The chemical problem at this site was to cover exposed hydrophobic side chains while accommodating the charges scattered among them. The target, a catechol 2,3-dioxygenase-like enzyme of the lactoylglutathione lyase family from Flavobacteriaceae, presented a strand and a neighbouring helix on which leucine, isoleucine and tyrosine lay beside lysines and acidic residues. The binder was a nanobody of 112 residues.

Target sequence: MPIQFKRATLLVADLKKSLSIYSDILGFSVNYIKKSEDDSYSYPVFNLPKNAQVTFCALDSPSQKRTFALTEVKEYKLPEPKGPRMAVLVLQVDDLKKMISNIASLGLETLDFLKDTTDGESYLEQAFIDFDGHLILLYEILKE

Starting nanobody: EVQLVESGGGLVQAGGSLRLSCVASGIAIDKLDIAWYRQPPGNERDWVATIIGDERFYADSVKGRFTVSRDNAKNTLYLQMNSLEPEDTATYYCWDADRDIWGQGTLVTVSS

Modelled complex:
């Protein structure tokens, strides 16, 4: 069986704050929220201490079920990223300017936009840094 | 063996209120991550609200109108639904996340 991409998961400190971005602005929908069991594989996978409290939130995009997730970690301070950012989540959106404006209104850092062309299609892209330091790159395919 | 039984559904006019109950048996409700879902006619079940410890989470479509709560003495989860709209018409289910157990559901019909 060939490899299948299932989902990306981000660790977050405050699930409600993160949902204000990913659900309220970007349009993901909550599929379910569940507190992880004490023996969850999340602990060794994310190298979390036993006293961390972990809550899993599975998210649907409009076309794909459970393709994204947020894992809330309480009782353990998540590190602040330093140096080069090591990963990016790339999302296609319909109205990049409006979404970035809404994200900036939350006080979040946004990077300068870029217009580019790949395979004959022009697109805008602009990244932001979420509440936990995760790098998210939005792009919009331009009609022209 | 854990069981969940919903009740309190019925016919209500738009703008009205209704309180649903989900009675748990076989385990104390304060030990559960328990949630409300709803299934509109001919559609999939949608998440409505979750209570985990002291935290409450709501779907955007119901924020400000619905309130989830629990009464540990009665082993019951409640969903208070205010300002009901025809789009709230659905069968409402409670769900035990830990055991993947659903109640049988209670029908809410909101007339315009």
């Amino acid at each position: 069986m060939p490899i299948q991409f299932k989902r990306a998961t981000l660790l977050v400190a405050d699930l409600k704050k993160s949902l204000s971005i990913y659900s309220d602005i970007l349009g993901f929908s909550v599929n379910y929220i569940k507190k992880s069991e004490d023996d969850s594989y999340s602990y060794p996978v994310f190298n979390l201490p036993k006293n961390a409290q972990v809550t899993f939130c599975a998210l649907d995009s409009p076309s794909q079920k459970r393709t994204f997730a947020l894992t809330e970690v309480k009782e353990y301070k998540l590190p602040e990223p330093k140096g080069p950012r090591m990963a990016v989540l790339v999302l296609q959106v319909d109205d990049l300017k409006k979404m970035i404006s809404n994200i900036a209104s939350l006080g979040l850092e946004t990077l300068d936009f870029l217009k580019d062309t790949t395979d004959g299609e022009s697109y805008l892209e602009q990244a932001f840094i979420d509440f936990d330091g995760h790098l998210i790159l939005l792009y919009e395919i331009l009609k022209e | 063996e854990v069981q969940l039984v919903e009740s309190g559904g019925g016919l209500v006019q738009a703008g009205g209120s209704l309180r649903l109950s989900c009675v748990a048996s076989g385990i104390a409700i304060d030990k559960l991550d328990i949630a409300w879902y709803r299934q509109p006619p001919g559609n999939e079940r949608d998440w409505v609200a979750t209570i985990i410890g002291d935290e409450r989470f709501y779907a955007d479509s119901v924020k400000g109108r619905f309130t989830v709560s629990r009464d540990n003495a009665k082993n019951t989860l409640y969903l208070q639904m205010n300002s009901l709209e025809p789009e709230d018409t659905a069968t409402y289910y409670c769900w035990d996340a830990d055991r993947d157990i659903w109640g049988q559901g209670t029908l809410v019909t909101v007339s315009s």

Residues are numbered sequentially along each chain, with no antibody numbering scheme. Every structure and outcome here was computed, and none was measured in an experiment.

In the starting model, the nanobody's CDR2 laid F57 against target L15, K16 and I33, and I52 against target I33 and K34. From CDR3, W95 rested on target Y32 and A97 on target K34, while D33 in CDR1 hydrogen-bonded to the backbone of target K35. The framework took part too: W47 covered target V30 and I33, Y37 bonded to the backbone of target N31, and E44 formed a salt bridge with target K65. Binder E55, D60 and D98 each lay near another acid, target E72, D24 and E37 respectively. Each step was made on the best design so far, the reference, and judged against it.

The first step, D98E, gave a better predicted binder and became the reference. The contacts did not explain the gain. Glutamate extended this CDR3 side chain by one methylene, but its charge remained close to target E37, and binder D33 lost its hydrogen bond to the backbone of target K35.

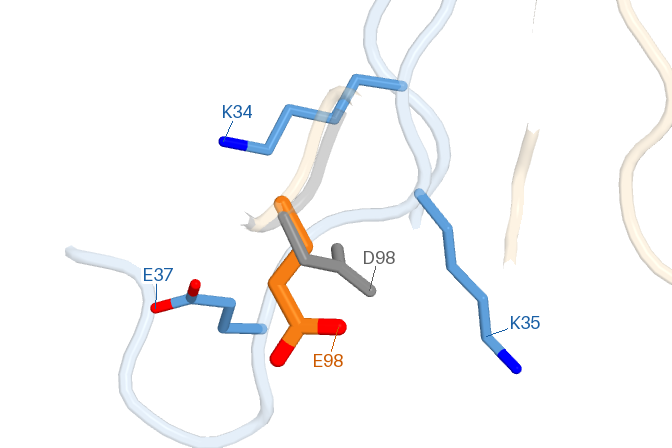
D98E near target K34, K35 and E37, with the old side chain in gray, the new one in orange and target residues in blue. The close-ups each come from a single predicted structure, whose polar contacts are dashed; the text follows the consensus of the predictions, so the two can differ.

Next, A97V scored below the reference and was dropped. The alanine had lain against target K34 and made a backbone hydrogen bond with it. Valine touched both Y32 and K34 of the target, and binder E98 gained a salt bridge to K34, but the backbone bond disappeared. A branched side chain may have kept CDR3 from settling as closely against the strand.

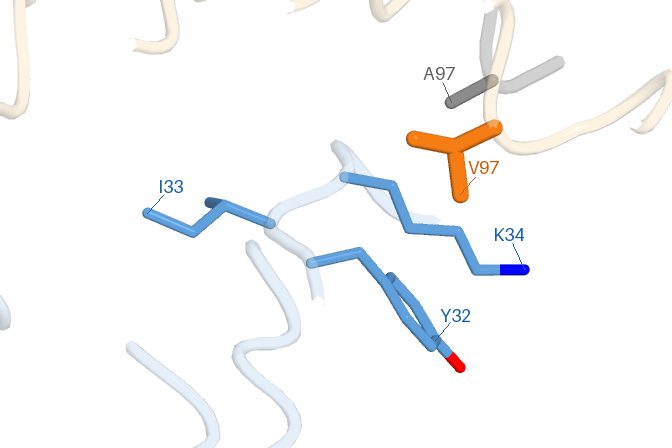
A97V beside target Y32, I33 and K34.

The CDR2 pair E55T/R56T scored above the reference and was carried forward. Threonine at binder position 55 only grazed target K16, but it removed the acid that had been near target E72. Position 56 kept its backbone hydrogen bond to target K16, which did not require an arginine side chain. Relief of charge repulsion was a plausible explanation, although neither edit was tested alone.

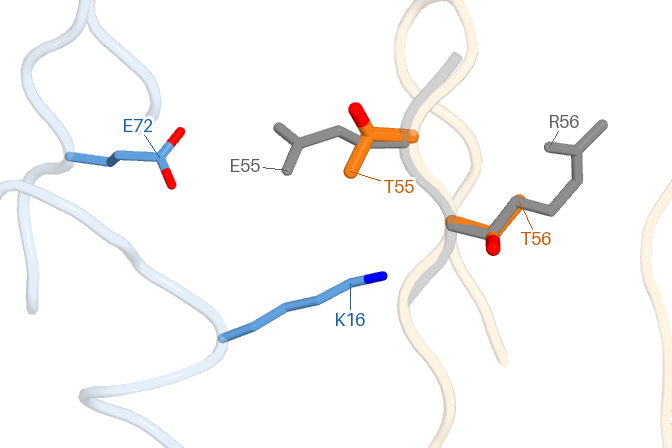
E55T/R56T with target K16 and E72.

I52V/G53D/A97V made a poorer predicted binder and was set aside. V52 retained the contact with target K35 that isoleucine made in this reference, and D53 formed a salt bridge to that lysine where glycine had no stable contact. Binder D33 and E98 both paired with target K34. However, V97 shifted from target K34 onto Y32, and binder W95 lost its packing on that tyrosine. The new ion pairs may have been outweighed by disturbed CDR3 packing or by the smaller side chain at 52.

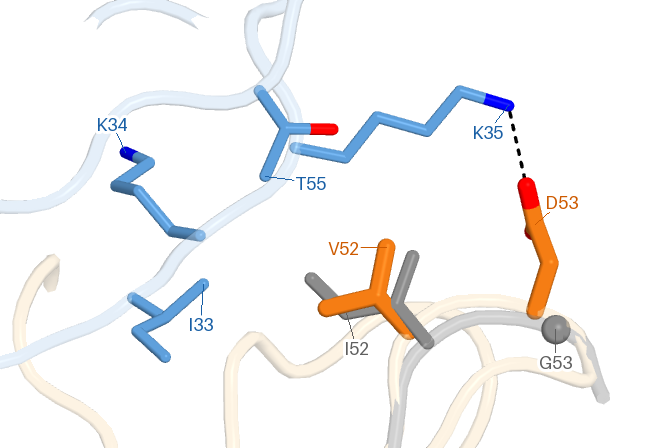
The I52V and G53D edits among target I33, K34, K35 and T55.

With F57I/A97F, the design fell far below the reference. It could not be placed reliably on the target, so there were no new contacts to interpret. The edits removed the ring that had covered target L15, K16 and I33 and introduced another where only a methyl group had met target K34. Either could have spoiled the fit.

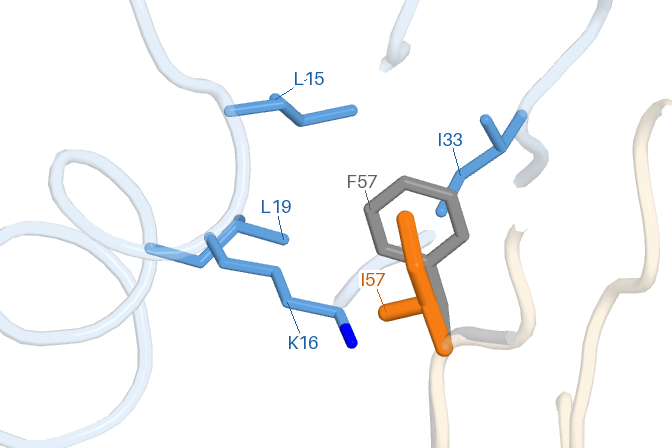
F57I laid onto the earlier design's pose, with target L15, K16, L19 and I33.

I52E/E98L was a much poorer predicted binder, with no dependable docked structure. Leucine removed the binder's negative charge near target E37, and glutamate might have been expected to pair with target K35. But I52 had been packing against that lysine, whose long aliphatic stem can act as a hydrophobic surface. A carboxylate may have been costly to bury there, though the paired edit left the cause open.

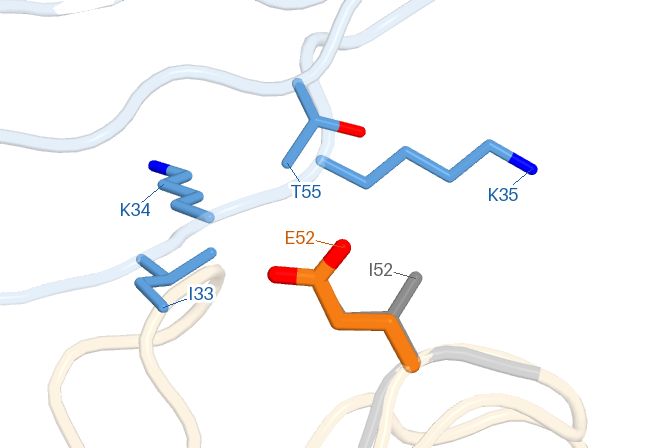
I52E superimposed on the earlier design's pose, beside target I33, K34, K35 and T55.

T50W/F57E scored far below the reference, and its position on the target was uncertain. Binder T50 and F57 had both leaned on target I33. One became much bulkier and the other charged, so crowding and loss of hydrophobic cover around that isoleucine were both reasonable suspects.

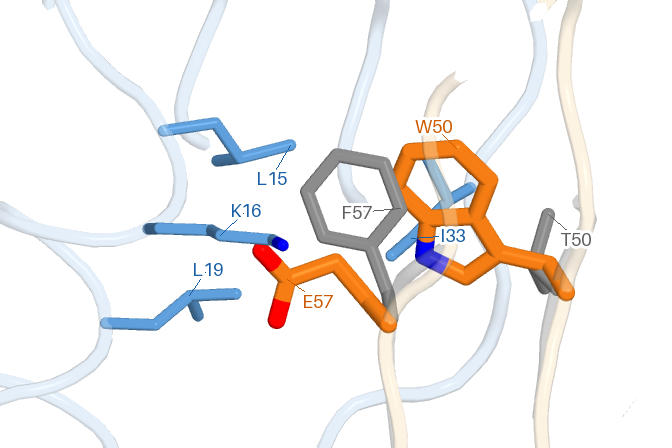
T50W/F57E laid onto the earlier design's pose, with target L15, K16, L19 and I33.

I52F, made alone, gave a much poorer predicted binder. No trustworthy complex emerged, but here the loss belonged to a single position. Hydrophobicity was evidently not enough to replace the isoleucine beside target K35, and a rigid aromatic ring probably had the wrong size or shape for the space.

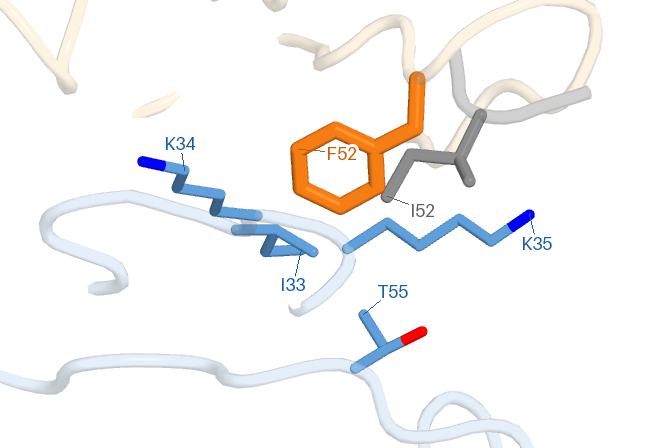
I52F with target I33, K34, K35 and T55.

D33Q/G53D/E98D scored above the reference and replaced it. Binder D33 had only brushed target K35, whereas the longer, neutral glutamine lay along target K34 and K35 and hydrogen-bonded to the K35 backbone. D53 added a salt bridge to K35. Position 98, restored to its original aspartate, now paired with K34 while remaining near target E37, and binder T50 lost its packing on target I33. The arrangement suited the two lysines, offering packing for their stems and acids for their tips. No single edit could take the credit, and G53D had already appeared in a losing combination.

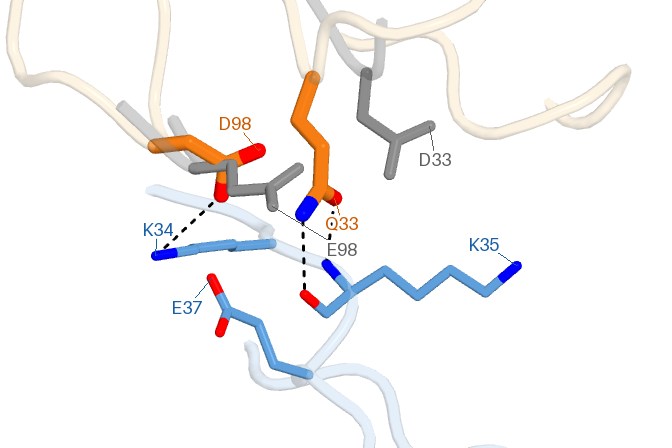
The D33Q and E98D edits with target K34, K35 and E37.

F57Y scored about level with this new reference, so phenylalanine stayed. Tyrosine covered the same target residues, L15, K16 and I33, suggesting that the ring did the work and the hydroxyl was merely tolerated.

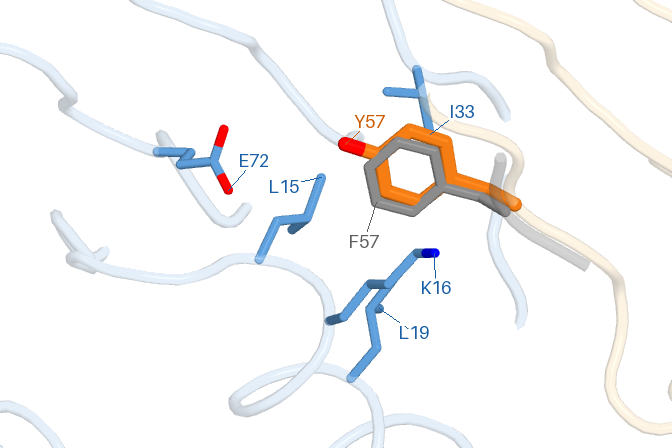
F57Y with target L15, K16, L19, I33 and E72.

T56V made a comparable predicted binder and was not adopted. The backbone hydrogen bond to target K16 persisted, as it had with both arginine and threonine, consistent with a position used mainly for its main chain. Nearby, binder T50 took over from I52 in contacting target I33.

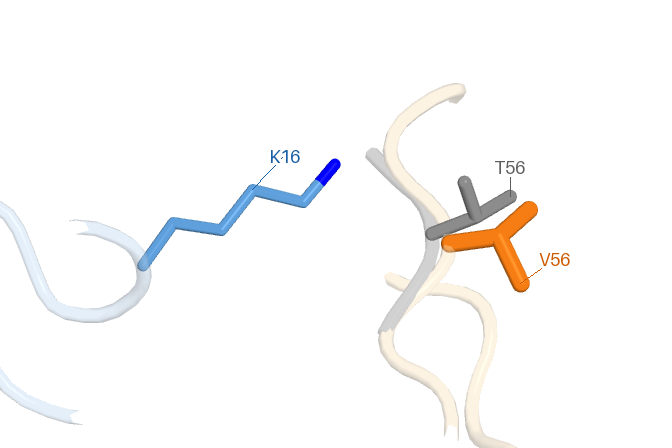
T56V beside target K16.

Q33K/I52L/T56D came out far below the reference. K33 still lay along target K34 and K35 and gained a salt bridge to target E37, but it lost glutamine's hydrogen bond to the backbone. L52 only skimmed target I33 and T55, where isoleucine had fitted against I33, K34 and K35. D56 kept the backbone bond to target K16, and the binder's own T55 gained a hydrogen bond to that lysine. The added polar contacts apparently could not make up for a looser fit along the strand.

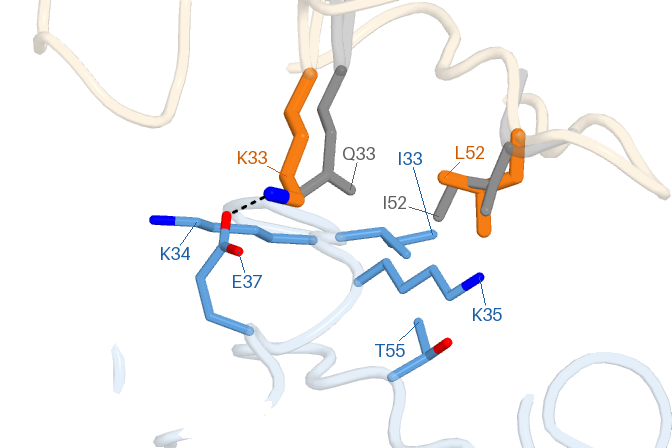
The Q33K and I52L edits with target I33, K34, K35, E37 and T55.

A97G/D98A, which trimmed CDR3, was a poorer predicted binder. Glycine made a backbone hydrogen bond to target K34 but lacked the methyl group that had rested on it, and A98 gave up the salt bridge to the same lysine. The repulsion from target E37 also went, so the side-chain contacts with K34 may have been worth more than that relief. Glycine could also have loosened the loop.

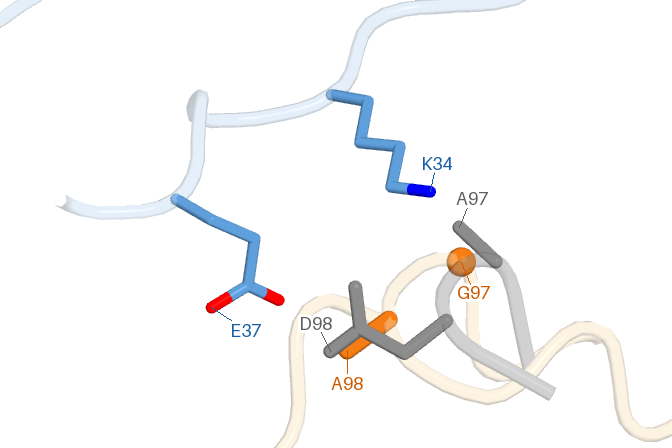
A97G/D98A near target K34 and E37.

Q33Y/W95Y scored far below the reference. Y33 still touched target K35 but lost both the backbone hydrogen bond and the packing on target K34. Y95 made no lasting contact, whereas the larger tryptophan had reached target Y32. Both edits thinned the interface along the strand, and their costs could not be separated.

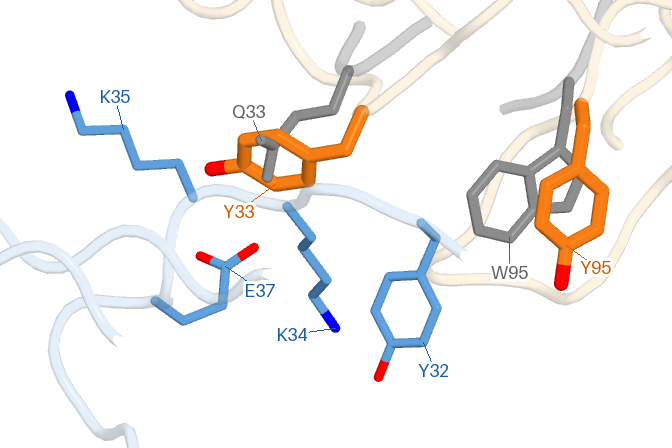
Q33Y/W95Y with target Y32, K34, K35 and E37.

T55A scored much the same as the reference, which was retained. The binder's threonine had made only glancing contact with target K16, and alanine made no steady contact at all. This fitted the idea that any earlier benefit at position 55 came from removing glutamate, with little owed to threonine itself.

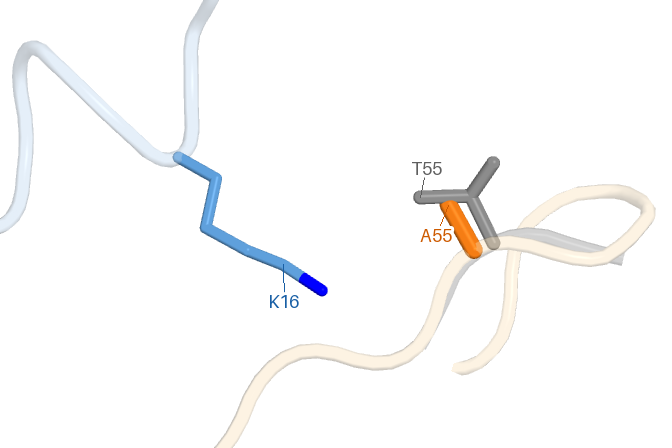
T55A near target K16.

T55V/F57E produced a much poorer predicted binder. V55 stayed clear of the target. E57 kept contact with target K16 and I33 and even formed a salt bridge with the lysine, but it no longer covered target L15. Since position 55 had tolerated alanine, the likelier cause was the exchange of an aromatic ring for a charge on a largely hydrophobic patch.

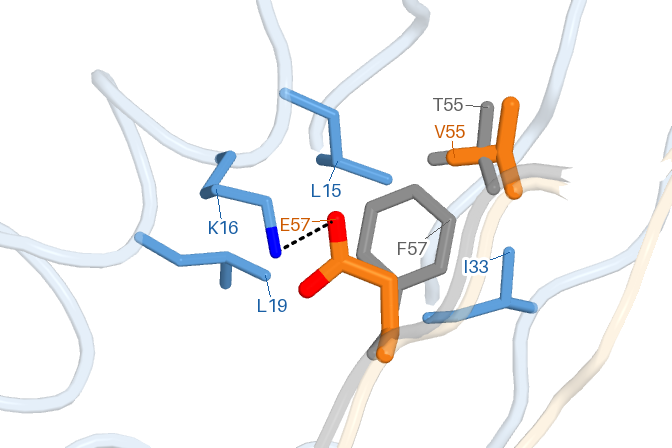
T55V/F57E with target L15, K16, L19 and I33.

I52L/F57M/W95V scored far below the reference. Methionine preserved the contacts with target L15, K16 and I33, but leucine again made only marginal contact with target I33 and T55, and valine did not reach target Y32. Binder D98 replaced A97 in packing against target K34. The losses at 52 and 95 offered the most visible explanation, although methionine was not thereby shown to be harmless.

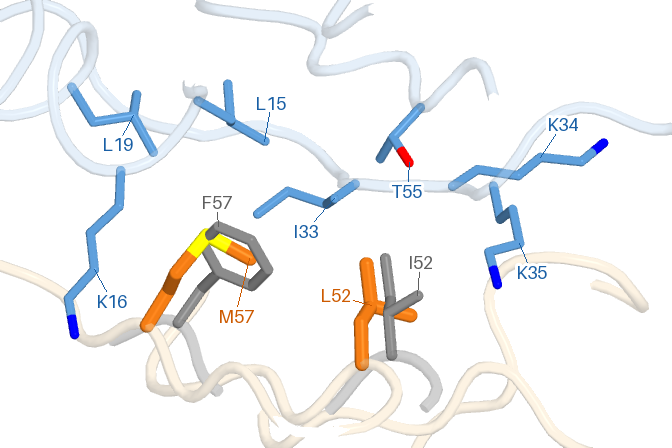
The I52L and F57M edits with target L15, K16, L19, I33, K34, K35 and T55.

T50D/I52P was a far poorer predicted binder. D50, like the threonine before it, hardly met target I33. Proline reduced the packing across target I33, K34 and K35 to a slight touch on I33, and binder D98 lost its salt bridge to K34. Proline's constrained backbone may have reshaped CDR2, and an acid beside the target's isoleucine may have added to the cost.

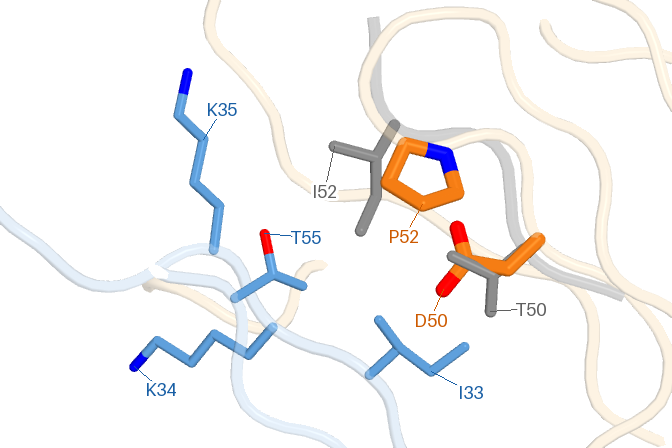
T50D/I52P with target I33, K34, K35 and T55.

The best design overall was therefore the reference established by D33Q/G53D/E98D. With position 98 back at aspartate, it differed from the starting nanobody by D33Q/G53D/E55T/R56T. It was a far better predicted binder than the start, and its interface was modelled with confidence.

Final nanobody: EVQLVESGGGLVQAGGSLRLSCVASGIAIDKLQIAWYRQPPGNERDWVATIIDDTTFYADSVKGRFTVSRDNAKNTLYLQMNSLEPEDTATYYCWDADRDIWGQGTLVTVSS

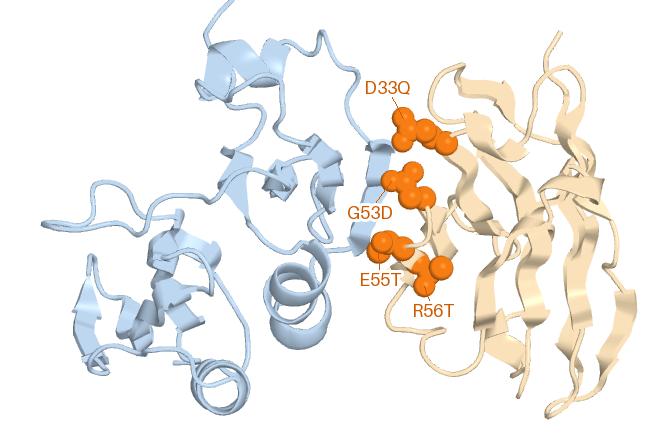
The whole final complex, with the target in pale blue, the binder in pale orange and the side chains that differ from the start as orange spheres.

Taken together, the predictions favored a binder that fitted closely along the target strand from V30 to K35 and covered the adjoining helix. That meant an aromatic ring at binder position 57, phenylalanine or tyrosine, over target L15, K16 and I33. It also meant isoleucine at 52, tryptophan at 95 against target Y32, and a small alanine at 97. Every design that replaced one of those last three scored lower, although only I52F and A97V were tested alone.

Around this core, the favored combination placed glutamine at binder position 33 to bond with the strand's backbone, and aspartates at 53 and 98 to meet target K35 and K34. Position 55 did well with a small neutral residue, and 56 accepted threonine or valine. The framework supplied Y37, E44 and W47, plus a salt bridge from K63 to target D24, none of which was tested by an edit. The changes to avoid, on these predictions, were extra bulk at 52 or 97, an acid at 52 or 57, and any new salt bridge gained at the expense of close packing or a backbone hydrogen bond.